Biochemist: This site on a DUF2889 domain-containing protein from Pseudomonadota offers a strand lined with charged and polar side chains, next to a helix. How does a 64-residue minibinder compete with water for such a surface?

The target is: MAIAAQPFERHIVYRLERAADGMLILTATLTDRFHDIAVEVRAHPQTLVVHSARADFLRYPCLDCPNAATGMQKLVGLIIGKGLNKALNKALGGITGCGNLRTLLAGLLPLALNARAAAGCQSEEEAQHLIHEQLVGTCAGYAKPPVPGP

The starting binder is: SDFDLIKVKFYNKKGQLVSILFSSEEEDVKEMIEEGKKRGQKYYLKKYDLDGKVIEEIKEKLNN

Structure prediction before any mutation:
């Protein structure tokens, strides 16, 4: 018999789009019983250099939660690529309040790699080959290097 | 490109910090400040040169 208590749900949405000037706009929202947090990162579509980073705390459980956004400063100038998780841990790691931002950004920022790979490709096969190279060693489906393309 | 860093803190009407923006793009900053004003927010802006020296500072008071 189900308990009358309401289930705890968390909704995370990632979105990538282009601004009118061609800049990548990477947005994420996290909504649950205690939080309504949005992040926005703008990055150059080819170099993947981060030009801006913003965190909005629309609902949060404590007065100090917005101060956790100070680590976002370290994202400006970062090149999204290899070593991203290390950079995120360095900027936003450790203590309570940065964990949600780190989780959001770790899921969000790699979309820029996929977008660049797809935009630079002449075919879907070429794009899939580039994505495979990025994922080698991350799961059983990518245990081997990609087969050279046409 | 090399750029000066802009940091903007946004505060609600109760004086609570609710948002922080870091940017090298002045037009993005202007856009976000205007969006904050629509929500009744005030802002505190600092601009830093590449050496980390503050070269501009604006603090909008809650009850102008």

Structural biologist: It lays its second strand alongside the target's. Binder Val18, Ile20, Phe22 and Ser24 form backbone hydrogen bonds with target Phe57, Ala55, Ala53 and His51, respectively, while the binder's first helix approaches target Arg42 and Arg54. All structures and binding effects here are computed and would need confirming by experiment. Each step makes one replacement in the best design so far and is compared with it.

Biochemist: Asp28, in that binder helix, forms a salt bridge with target Arg42. How does D28E change affinity?

Structural biologist: It probably raises it greatly, and Glu28 is carried forward. It keeps the salt bridge and adds a hydrogen bond to target Ser52. The extra reach seems to outweigh the approach to negatively charged target Glu40 and the loss of binder Glu31's bridge to Arg42.

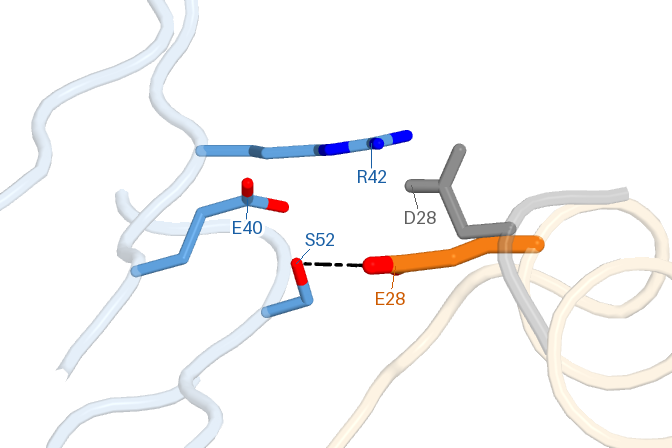
D28E near target Glu40, Arg42 and Ser52, with the old side chain gray, the new one orange and target residues blue. Dashes in these pictures mark polar contacts in a single prediction; the text follows the consensus of the predictions, so the two can differ.

Biochemist: Phe22, on the pairing strand, rests against Thr70, Met72 and Gln73 of the target helix. What does F22L do to engagement?

Structural biologist: It probably becomes much weaker. Leucine keeps the backbone pairing and touches Met72 and Gln73, but loses Thr70. It likely covers this patch less well than a broad ring does.

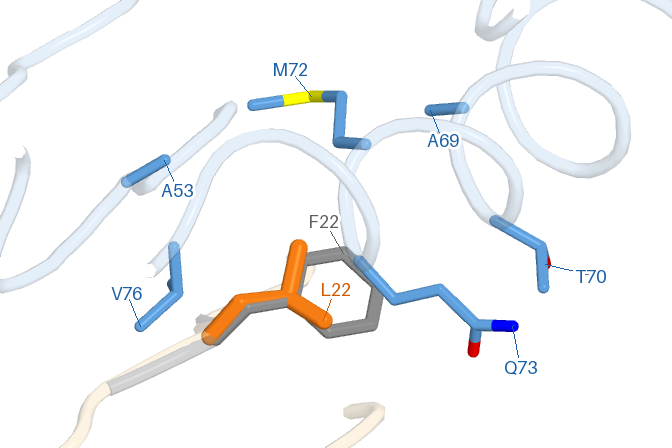
F22L beside target Thr70, Met72 and Gln73.

Biochemist: Its neighbor Ser23 sits against target Ser52. Does S23Y strengthen, weaken or preserve binding?

Structural biologist: It weakens it sharply, by this estimate. No reliable bound arrangement emerges, perhaps because the ring is too bulky for the space.

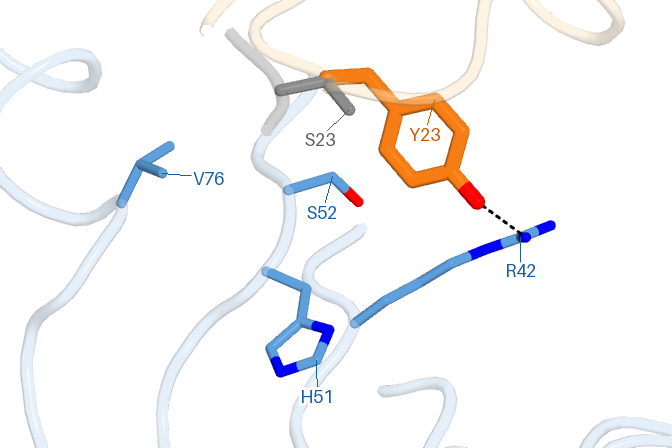
S23Y with target Arg42, His51 and Ser52.

Biochemist: Phe3, in a loop near the binder's amino terminus, touches target Gly77. How would you categorize F3R?

Structural biologist: As strongly affinity-reducing in the prediction, which leaves the binder's placement uncertain. A charged chain may be a poor substitute for a ring lying against glycine, though so small a contact hardly explains the size of the loss.

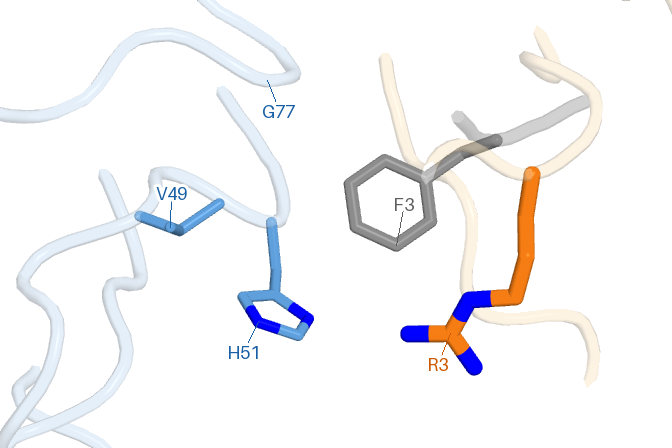
F3R, laid onto the earlier design's pose, near target His51 and Gly77.

Biochemist: Back to Phe22, against target Thr70, Met72 and Gln73. How does F22D affect affinity?

Structural biologist: It probably lowers it greatly. Aspartate hydrogen-bonds to the Gln73 backbone, but loses Thr70 and Met72, and the binder shifts. One polar bond seems poor compensation for the lost packing and for drawing a charge out of water.

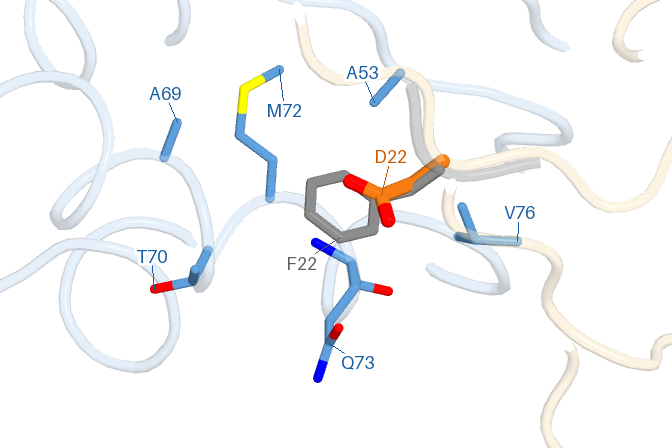
F22D beside target Thr70, Met72 and Gln73.

Biochemist: Ser19, on the pairing strand, hydrogen-bonds to target Asp56 and the backbone of Ala55. What follows from S19P?

Structural biologist: Probably far weaker engagement, with no dependable model of the complex. Proline has neither the hydroxyl nor a backbone NH, and its ring likely distorts the strand.

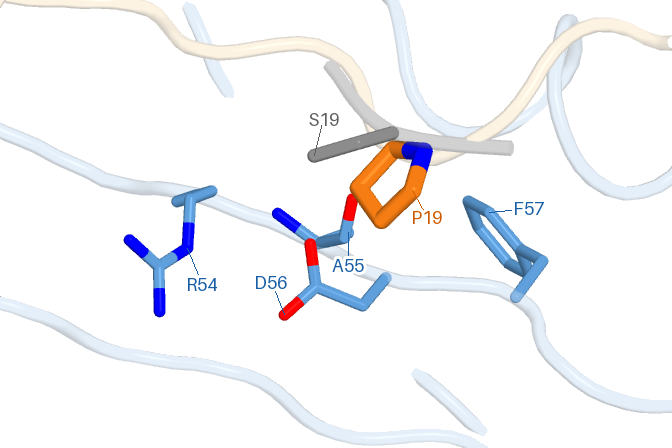
S19P, laid onto the earlier design's pose, opposite target Ala55 and Asp56.

Biochemist: Leu17, in the loop leading into that strand, touches target Pro66. What is your estimate for L17I?

Structural biologist: It strengthens binding, by this estimate, and Ile17 joins Glu28 in the best design so far. It still touches Pro66, so the contacts do not explain the gain. Branching at the beta carbon may favor an extended backbone as the strand begins.

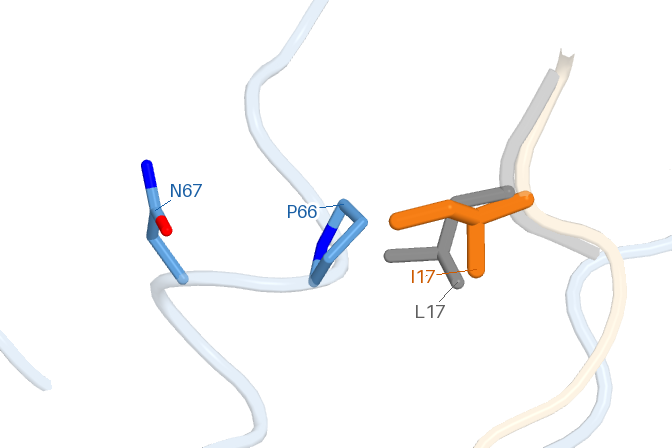
L17I next to target Pro66 and Asn67.

Biochemist: Binder Ile20 pairs with target Ala55 and now also touches Pro66. Which category does I20Y fall into?

Structural biologist: Affinity-reducing, by a wide predicted margin. Tyrosine keeps those contacts and reaches target Ala69 and Thr70, but binder Ile17 loses Pro66. The ring may crowd its neighbor away from the helix, so touching more of the target need not mean fitting better.

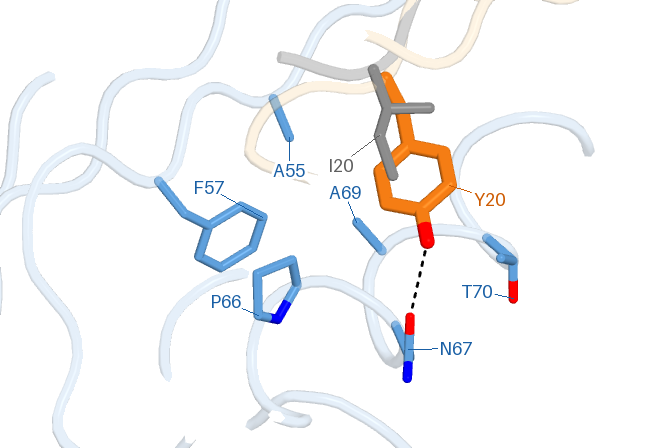
I20Y among target Ala55, Pro66, Ala69 and Thr70.

Biochemist: With Ile17 resting on target Pro66, how does I17V change affinity?

Structural biologist: It probably leaves it about unchanged, and isoleucine stays. Valine also touches Pro66 and is also beta-branched, which fits the idea that branching matters more here than length.

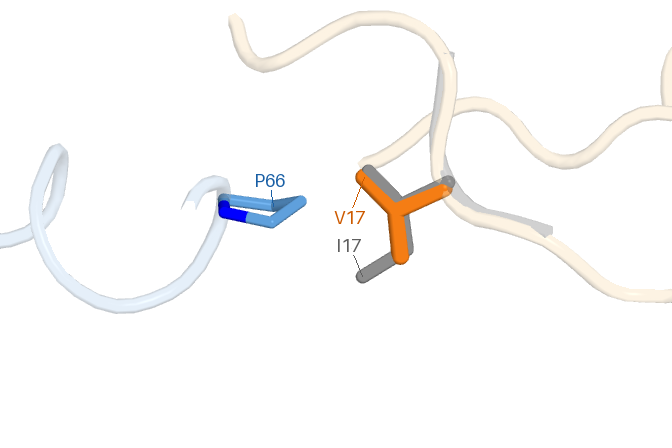
I17V beside target Pro66.

Biochemist: Leu21, midway along the pairing strand, lies against target Arg54. What do you predict for L21I?

Structural biologist: Probably much weaker engagement, and the binder finds no convincing position. That is hard to explain for an isomer. Perhaps lying along the arginine requires a side chain that does not branch so close to the backbone.

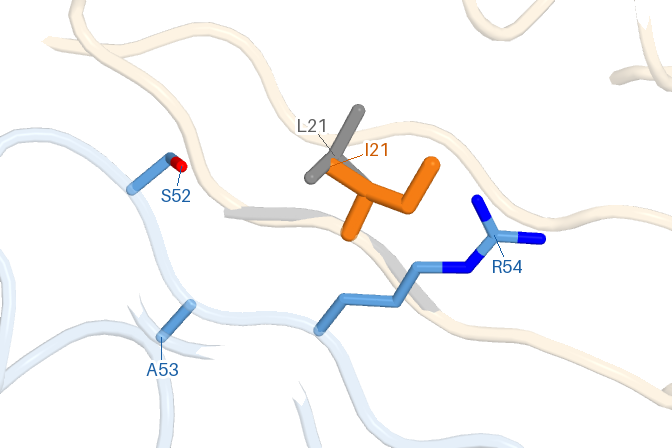
L21I opposite target Ser52, Ala53 and Arg54.

Biochemist: Binder Glu28 bridges to target Arg42 and hydrogen-bonds to Ser52, with Glu40 nearby. Is binding stronger, weaker or preserved with E28Y?

Structural biologist: Stronger, by this estimate, so the best design so far now carries Tyr28 with Ile17. Tyrosine packs against Arg42 and Ser52 and hydrogen-bonds to Glu40. Meanwhile, binder Glu25 takes up a salt bridge with Arg42, and binder Ser23 hydrogen-bonds to Ser52. The gain plausibly comes from turning a repulsion into a hydrogen bond while the arginine keeps an acidic partner.

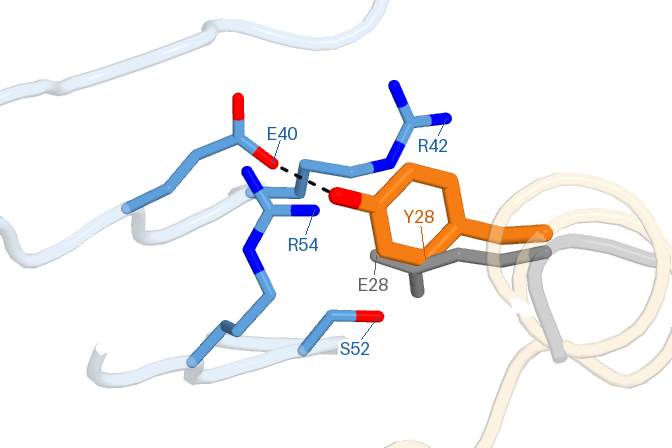
E28Y among target Glu40, Arg42, Ser52 and Arg54.

Biochemist: Given Tyr28's contacts with target Glu40, Arg42 and Ser52, how would you classify Y28K?

Structural biologist: As affinity-reducing in the model. Lysine forms a salt bridge with Glu40 and still touches Arg42, but loses Ser52 and brings positive charge near target Arg54. With both signs on this patch, either charge meets some repulsion, which may be why neutral tyrosine fares best.

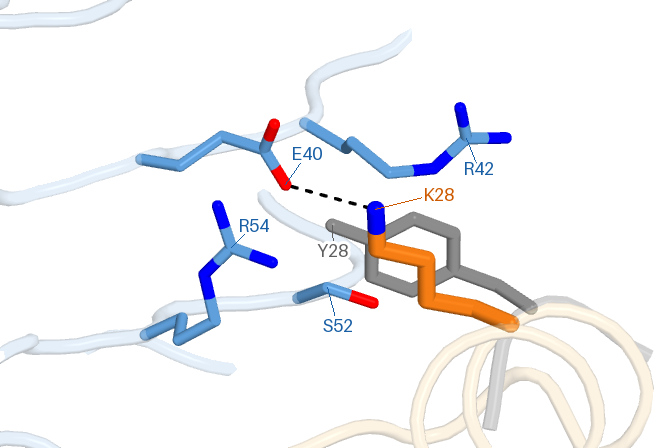
Y28K among target Glu40, Arg42, Ser52 and Arg54.

Biochemist: Binder Ser23 now both touches and hydrogen-bonds to target Ser52. What does S23D do to affinity?

Structural biologist: It probably lowers it steeply, and no trustworthy complex is predicted. Aspartate is larger and charged, and may not fit where the hydroxyl does.

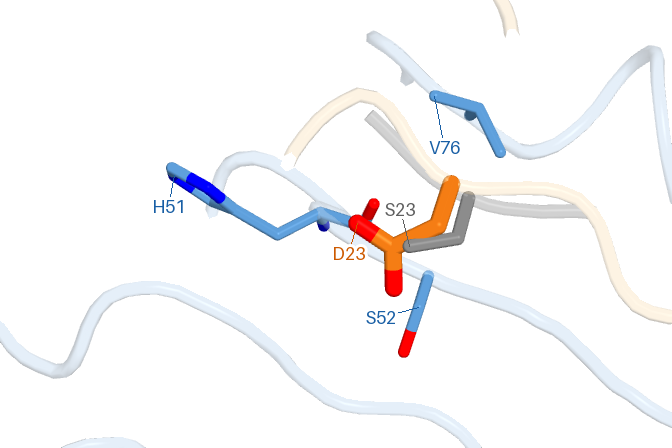
S23D near target His51, Ser52 and Val76.

Biochemist: And S23Y, now that Ile17 and Tyr28 are present and the serine has that bond to target Ser52?

Structural biologist: Probably far weaker engagement again, with the binding mode unresolved. The changes elsewhere apparently make no room for a ring.

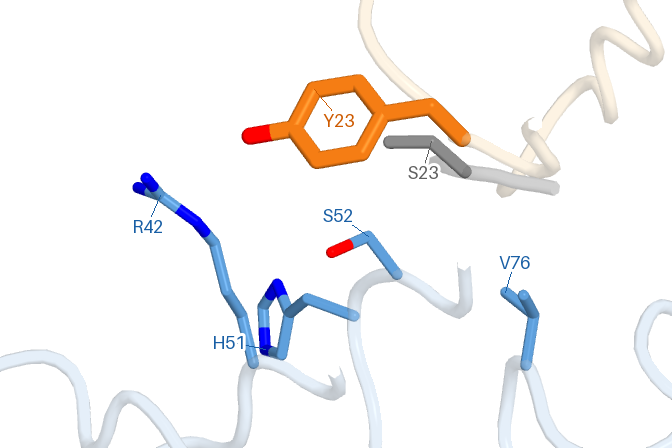
S23Y with target Arg42, His51, Ser52 and Val76.

Biochemist: Returning to binder Leu21, against target Arg54, what is your estimate for L21E?

Structural biologist: It weakens binding, by this estimate. Glutamate keeps the packing and adds a salt bridge to Arg54, but binder Ser19 loses its hydrogen bonds to target Ala55 and Asp56, and binder Ser23 its bond to Ser52. The new charge pair seems to come at the expense of the strand's fit.

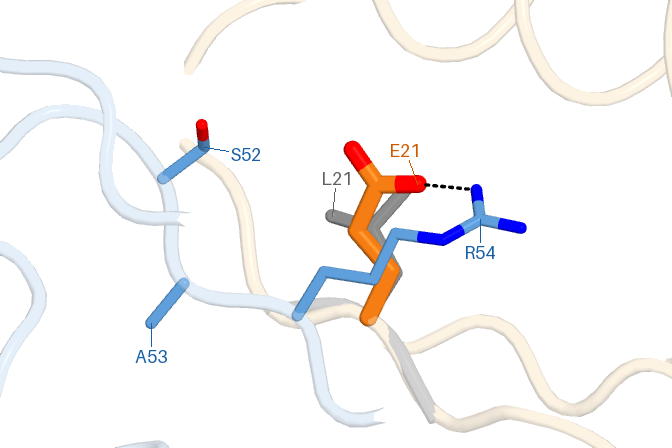
L21E opposite target Ser52, Ala53 and Arg54.

Biochemist: Binder Phe22 still covers target Thr70, Met72 and Gln73. Where do you place F22K?

Structural biologist: Among the strongly affinity-reducing replacements, as predicted here, with no credible docked structure. Like leucine and aspartate, lysine lacks the flat aromatic face that this patch seems to need.

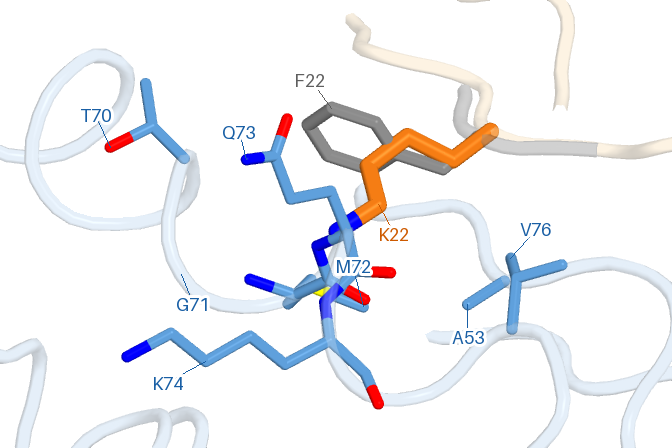
F22K, laid onto the earlier design's pose, by target Thr70, Met72 and Gln73.

Biochemist: Leu5, on the binder's first strand, touches target Val76. How does L5A change affinity?

Structural biologist: It probably lowers it. Alanine makes no consistent contact with the target, presumably because a methyl group cannot reach the valine.

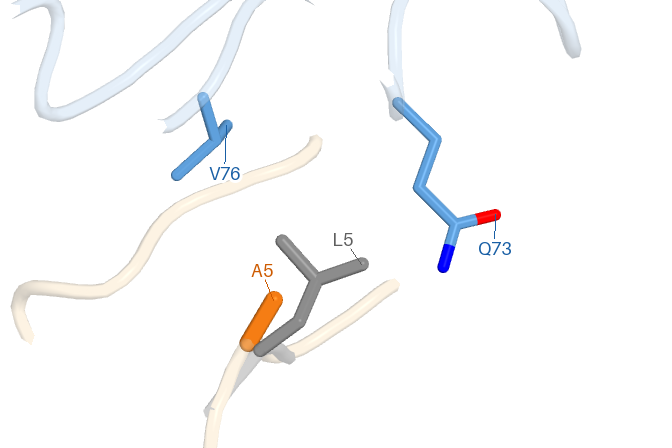
L5A near target Gln73 and Val76.

Biochemist: At Ser23, hydrogen-bonded to target Ser52, what is the consequence of S23N?

Structural biologist: Probably much weaker engagement, again without a well-defined placement. Asparagine is neutral and can hydrogen-bond, so size looks like the problem it shares with aspartate and tyrosine.

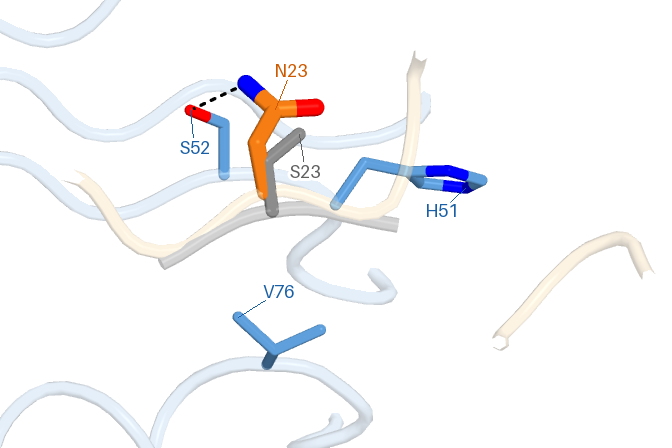
S23N near target His51, Ser52 and Val76.

Biochemist: Ser24, in the loop just past the pairing strand, hydrogen-bonds to target His51 through both backbone and side chain. Does S24N strengthen, weaken or preserve binding?

Structural biologist: It roughly preserves it, by this estimate, and serine stays. Asparagine keeps the backbone pairing and a hydrogen bond to His51, and packs against His51 and target Val76, but loses the side-chain bond to the histidine's backbone. These changes seem to balance.

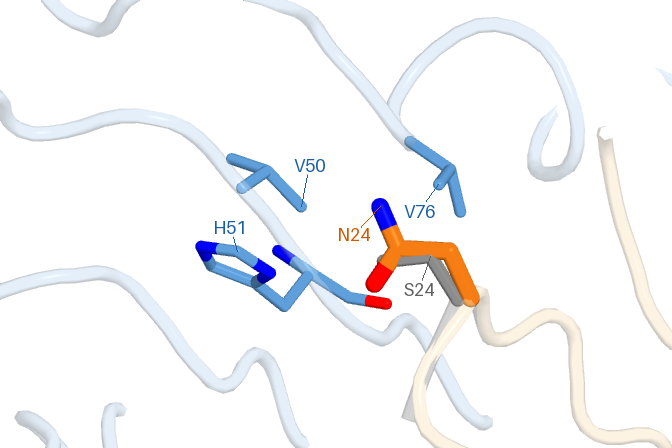
S24N beside target Val50, His51 and Val76.

Biochemist: Which design is best overall?

Structural biologist: The one carrying L17I and D28Y, the latter reached through glutamate. It is predicted to bind far better than the starting design, with a confidently modeled interface.

Its sequence is: SDFDLIKVKFYNKKGQIVSILFSSEEEYVKEMIEEGKKRGQKYYLKKYDLDGKVIEEIKEKLNN

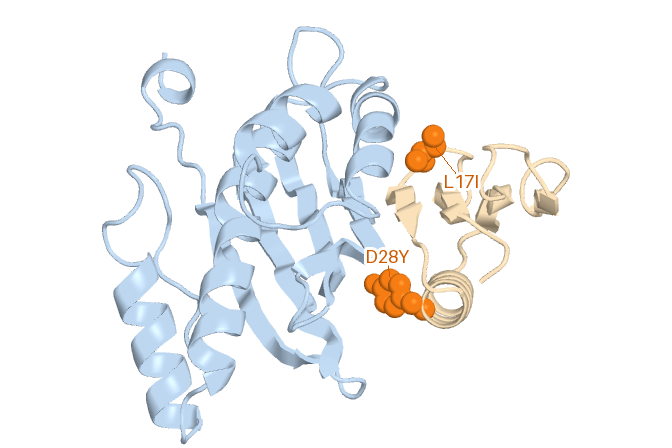
The final complex, with the target pale blue, the binder pale orange and the side chains that differ from the start as orange spheres.

Biochemist: So what does this target want from a binder?

Structural biologist: The predictions favor an unbroken strand paired with the target from His51 to Phe57. Toward the target helix, they favor binder Phe22 over Thr70, Met72 and Gln73, isoleucine rather than tyrosine at position 20, and a beta-branched residue at 17 against Pro66. On the strand's other face, they favor Ser19 by target Asp56, Leu21 along Arg54 and a small Ser23 against Ser52. Binder position 28 does best with tyrosine, neutral and able to hydrogen-bond between target Glu40 and Arg42. At the edge, Phe3 and Leu5 are worth keeping, while position 24 accepts serine or asparagine.

The predictions argue against proline at 19, larger side chains at 23, and giving up the ring at 22. They also caution against charges introduced just to make a salt bridge, since Glu21 and Lys28 each form one and still lower the computed affinity.